# Fitting an antibody to a DUF3718 domain-containing protein

How can an antibody cover a greasy patch while accommodating the charges around it? The site on this target, a DUF3718 domain-containing protein from Ferrimonas, posed that problem. Its helices presented methionine, valine and isoleucine close to acidic residues, histidines and basic side chains. Burying nonpolar surface is generally favorable, but burying a charge without a partner is costly.

Target sequence: MKALLLGAIMALGCSTMAVAETRSIVAADDSMETRVCVQAATIPMRRFSKALRHNRLDYKIIGKHLRCNNEAVATFAARYNSDDRVANRLARYSNEEVRTKVKITELASLSGTLVISAN

Starting antibody Fv: VH: EVKLVESGGGLGQPGGSLRLSCATSGFTSNSGEMNWARQPPGKALEWLGFINLFADIITTEYSASVKGRFTISRDNSQGILYLQMNTLRAEDSATYYCARREFDGIVYWGQGTSVTVSS VL: DVLMTQTPLSLPVSLGDQASISCRFSQSLLDSDGSDLLEWYLQKSGQSPKLLIYKVSNRFSGVPDRFSGSGSGTDFTLKISRVEAEDLGVYYCFQGFQKTSTFGGGTKLEIK

No experimental measurements were used, so all structures and binding effects here are computational predictions. Numbering is sequential along each chain, and antibody residues are marked VH or VL.

In the starting model, VH F54 lay among target M32, E33, V36, L57, I62 and L66. Both chains met target R56, and VL also reached target K50 and H54. Each variant was built from and compared with the best design so far, called the reference.

## VH F54M

With VH F54M, predicted affinity was much lower. The CDR-H2 phenylalanine had nestled into a mostly hydrophobic patch, whereas the methionine variant could not be placed on the target with confidence. Methionine is also nonpolar, so the rigid, flat shape of the ring probably mattered. The starting design remained the reference.

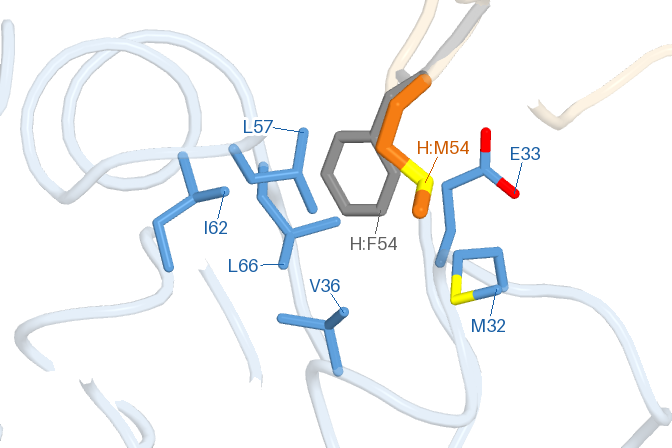
VH F54M is overlaid on the reference pose near target M32, V36, L57 and I62, with the old side chain gray, the new one orange and target residues blue. Here and below, any dashes link polar atoms that lie close in one sampled model; only those that persist from model to model count as bonds in the text.

## VH S29P

VH S29P was expected to be a much weaker binder. The CDR-H1 serine had rested against target S31, which proline only grazed. Hydrogen bonds also disappeared from VH T28 to target D30, from VH N52 to target N55 and from VL Q98 to target R56, while VH R101 approached the like-charged target R56. Proline restricts the backbone and may have shifted the loop and its neighbors. Serine stayed.

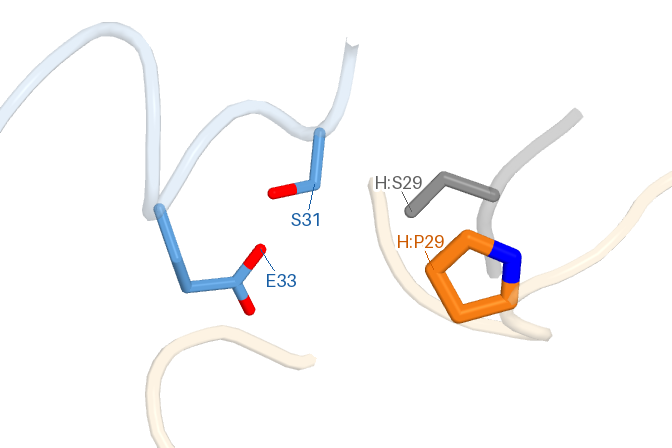
VH S29P is shown beside target S31 and E33.

## VH S31Y, VH F54N and VL K99R

Combining VH S31Y, VH F54N and VL K99R gave a far lower predicted affinity, and no reliable pose emerged. The mutations replaced a serine hydrogen-bonded to target E33, the ring in the hydrophobic patch, and a lysine that had only brushed target R56. Polar asparagine seemed ill-suited to that patch, although the individual effects could not be separated. None was kept.

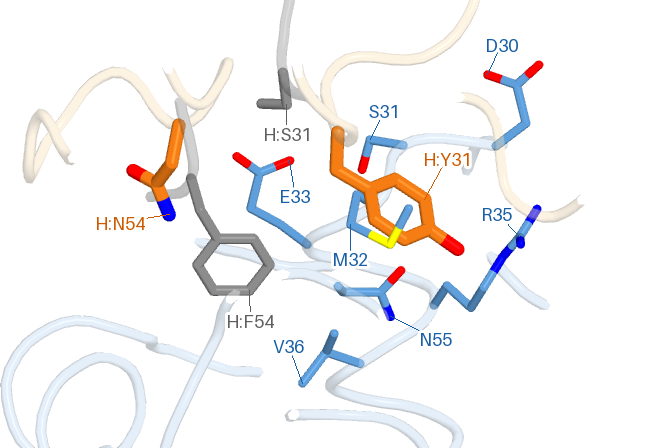
VH F54N and S31Y are overlaid on the reference pose near target M32, E33 and V36.

## VL L37F and VL F97Y

The variant carrying VL L37F and VL F97Y was expected to be a stronger binder. In CDR-L1, leucine had contacted target H54, and phenylalanine extended that contact to target K50. In CDR-L3, the old phenylalanine had scarcely reached target R53, but tyrosine lay against it and formed a hydrogen bond.

Aromatic rings pair well with the long side chains of lysine and arginine, which may have outweighed the lost contact between VH A55 and target L66. Neither mutation was tested alone, and both entered the new reference.

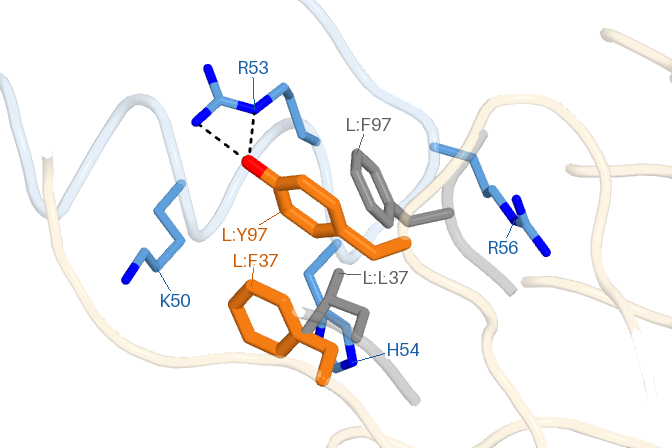
VL L37F and F97Y are shown with target K50, R53, H54 and R56.

## VH E33Q

Predicted affinity was lower for VH E33Q. The CDR-H1 glutamate had lain against target R56 in a salt bridge, while glutamine made only a glancing contact. VH N52 also lost its packing on that arginine, and a backbone hydrogen bond from VH F103 to target H54 did not compensate. Since the two side chains are similar in size, the negative charge was probably what counted. Glutamate was retained.

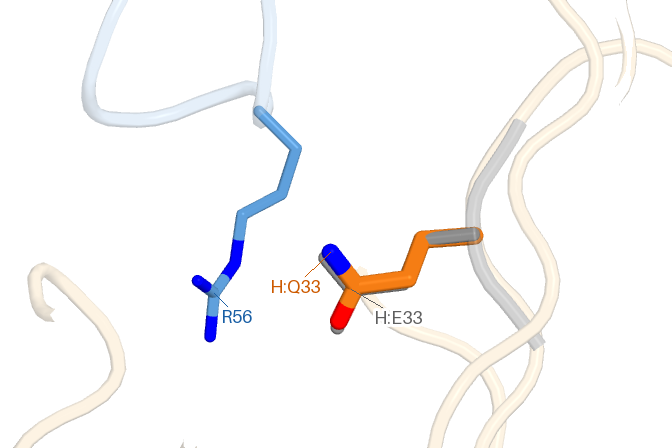
VH E33Q is shown next to target R56.

## VH F50Y, VH I57L and VL G96E

Together, VH F50Y, VH I57L and VL G96E were expected to make a much weaker binder. The CDR-H2 replacements preserved their contacts, tyrosine with target R56 and leucine with target H65. In CDR-L3, glutamate exchanged glycine's backbone hydrogen bond to target R56 for packing and a salt bridge.

Elsewhere, VL D33 lost its salt bridge to target R46, VL Y97 its packing on target R53, and VL Q98 its backbone hydrogen bond to target R56. The new ion pair may have come at the expense of the surrounding fit, though no single mutation could be blamed. All were dropped.

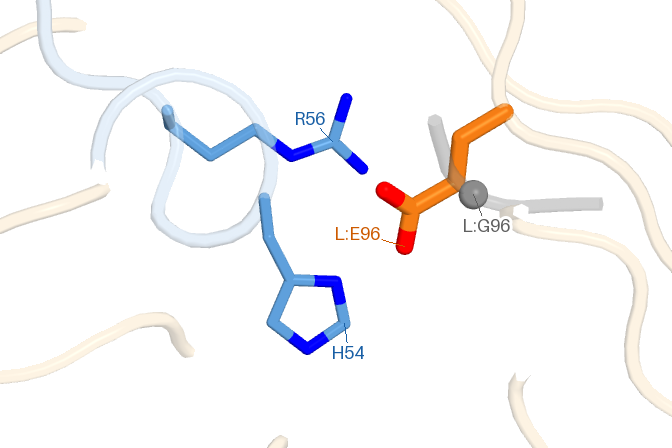
VL G96E is shown with target H54 and R56.

## VH F54W

VH F54W had a much lower predicted affinity. Tryptophan still contacted target E33, L57 and I62 and reached target I61, but it gave up target M32, V36 and L66. The neighboring VH A55 lost its backbone hydrogen bond to target E33, and VH E33 no longer packed against target R56. Despite new contacts to target H54 from both chains, the larger ring apparently fitted the patch poorly. The reference was unchanged.

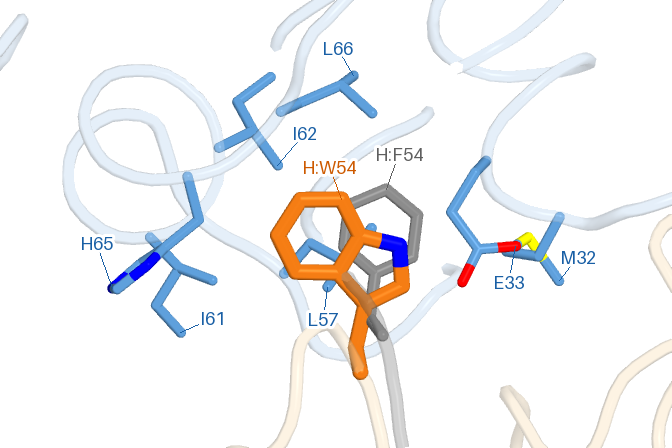
VH F54W is shown among target M32, E33, L57, I61, I62, H65 and L66.

## VH I57M and VL F37H

Pairing VH I57M with VL F37H was expected to give a weaker binder. Methionine kept isoleucine's contact with target H65 and added target I61, while VH A55 regained target L66. Histidine hydrogen-bonded to target H54 but lost the phenylalanine's contact with target K50, and the salt bridge from VL D33 to target R46 vanished. The losses around target K50 and R46 may have dominated, but the two mutations could not be judged separately. Neither was carried forward.

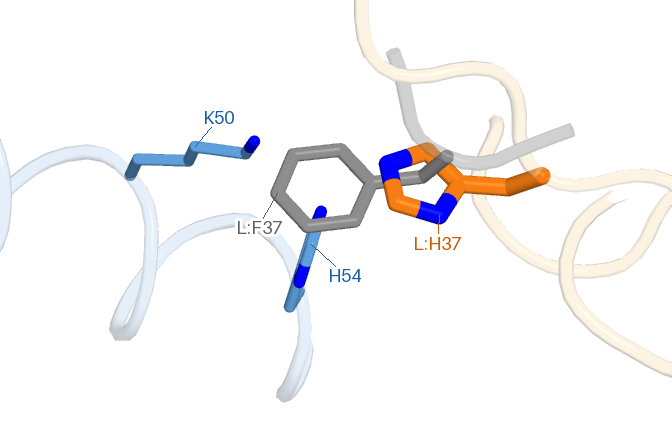
VL F37H is shown beside target K50 and H54.

## VH D56G, VL G96W and VL K99Y

For VH D56G, VL G96W and VL K99Y together, predicted affinity was higher. VH position 56 had no persistent target contact before or after. VL W96 lay against target H54, and VL F37 gained contact with target R53. Backbone hydrogen bonds to target R56 were lost at VL positions 96, 98 and 99, with the new tyrosine only skimming it.

VH R101 also moved near target R56, while VH A55 and VH F103 lost packing on target H65 and R35, respectively. Added aromatic contact may have outweighed these costs, but the contacts did not fully explain the result. All three mutations joined the reference.

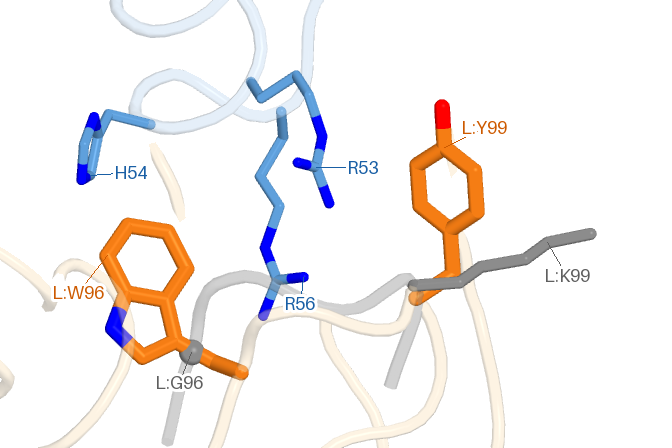
VL G96W and K99Y are shown with target R53, H54 and R56.

## VH F54L and VL D36E

A much weaker binder was expected from VH F54L with VL D36E, and its pose was uncertain. The CDR-L1 aspartate had contacted target H54 and formed a salt bridge with target K50. Glutamate preserved the charge but lengthened the side chain, while leucine removed the ring from the hydrophobic patch. Either could have spoiled the fit, and both were discarded.

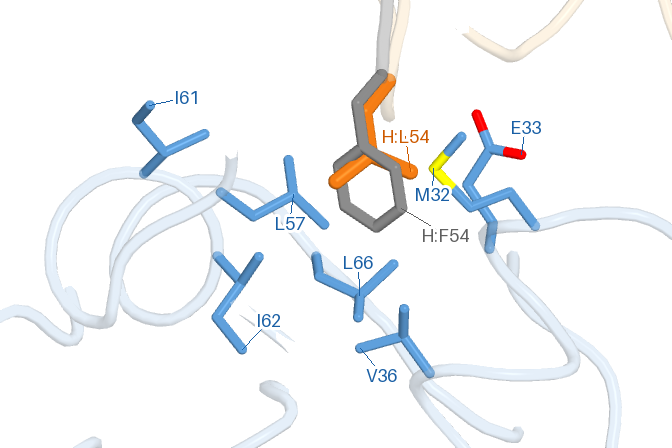
VH F54L is shown with target M32, E33, V36, L57, I61, I62 and L66.

## VH L53N

VH L53N lowered the predicted affinity. The CDR-H2 leucine had been in marginal contact with target M32, and asparagine was similarly marginal to target E33. Farther away, VL D33 lost its packing on target K50. These small changes offered no clear explanation, and leucine stayed.

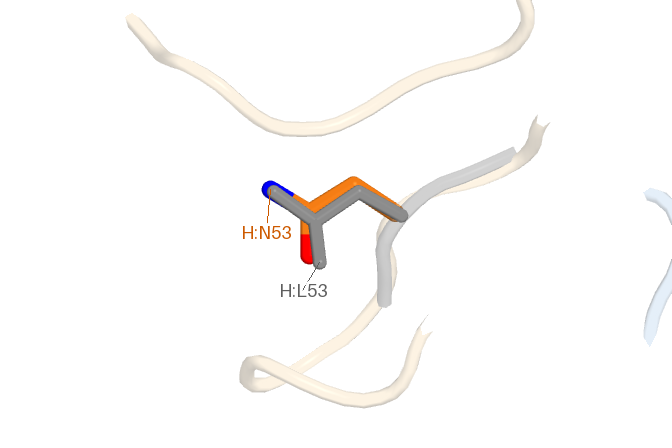
VH L53N is shown with no target residue close enough to be drawn.

## VH N52D, VL W96K and VL S101W

Predicted affinity was far lower with VH N52D, VL W96K and VL S101W, and the complex could not be modelled confidently. VH N52 had hydrogen-bonded to the target N55 backbone and touched target R56. VL W96 had covered target H54, and VL S101 had hydrogen-bonded to target R56. Lysine near basic residues, a bulky ring replacing serine, or a poorly solvated aspartate could each have contributed. The reference stood.

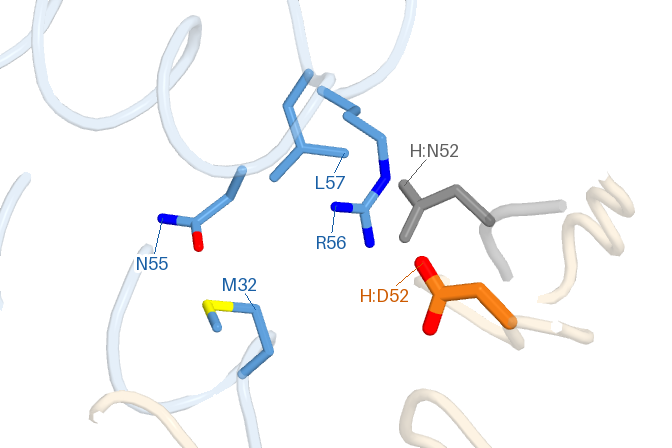
VH N52D is shown near target M32, N55, R56 and L57.

## VH N52L

VH N52L was expected to be a stronger binder. Leucine gave up the hydrogen bond to the target N55 backbone, kept the contact with target R56 and added one with target M32. Contacts also returned between VH T28 and target D30, VH S29 and target S31, and VH A55 and target H65. A nonpolar side chain at the edge of the hydrophobic patch seemed to be worth more than the hydrogen bond. This variant became the reference.

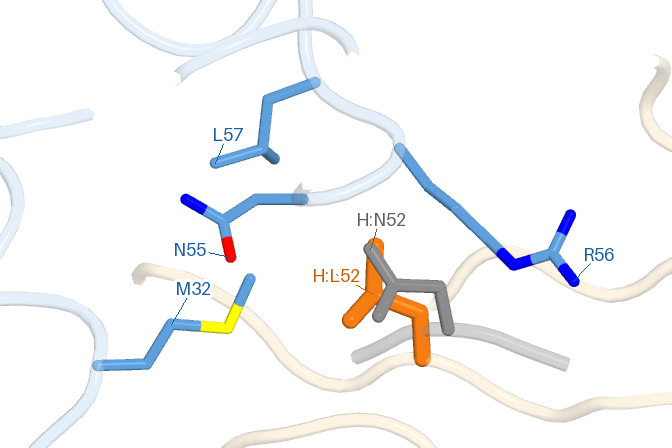
VH N52L is shown among target M32, N55, R56 and L57.

## VH F54R

With VH F54R, predicted affinity was again much lower, and no trustworthy pose was found. Arginine might in principle have paired with target E33, but it replaced a ring otherwise surrounded by nonpolar side chains. Losing that fit and burying a charge were the likely costs. Phenylalanine was kept.

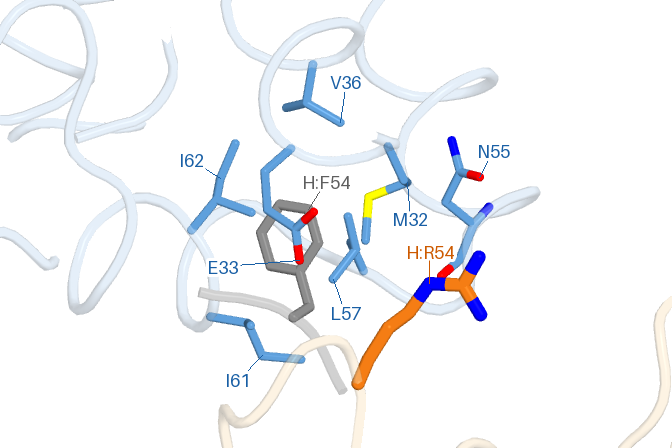
VH F54R is shown with target M32, E33, V36, N55, L57, I61 and I62.

## The resulting design

The best design carried VH N52L and D56G with VL L37F, G96W, F97Y and K99Y. Its predicted affinity was much higher than that of the starting antibody, and its interface was modelled with confidence.

Final sequence: VH: EVKLVESGGGLGQPGGSLRLSCATSGFTSNSGEMNWARQPPGKALEWLGFILLFAGIITTEYSASVKGRFTISRDNSQGILYLQMNTLRAEDSATYYCARREFDGIVYWGQGTSVTVSS VL: DVLMTQTPLSLPVSLGDQASISCRFSQSLLDSDGSDFLEWYLQKSGQSPKLLIYKVSNRFSGVPDRFSGSGSGTDFTLKISRVEAEDLGVYYCFQWYQYTSTFGGGTKLEIK

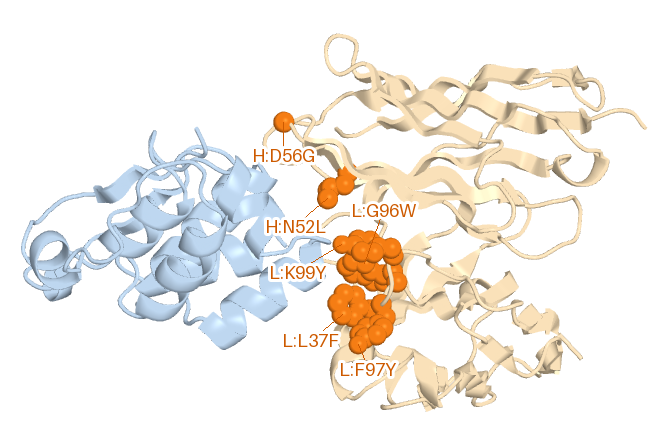
The whole final complex is shown with the target pale blue, the antibody pale orange and the mutated side chains as orange spheres.

## What this target wants from a binder

The predictions favored phenylalanine at VH 54, against target M32, V36, L57, I62 and L66, with leucine at VH 52 extending the nonpolar contact. Around target R56, they favored the negative charge of VH E33, accompanied by packing from VH F50 and a hydrogen bond from VL S101. Target R53 and H54 appeared to suit aromatic side chains at VL 37, 96 and 97, although these were only introduced in combinations. VL D36 supplied a salt bridge to target K50.

The predictions argued against every tested replacement of VH F54, and against proline at VH 29, glutamine at VH 33 and asparagine at VH 53. They also cautioned against adding a salt bridge or hydrogen bond at the expense of the packing around it.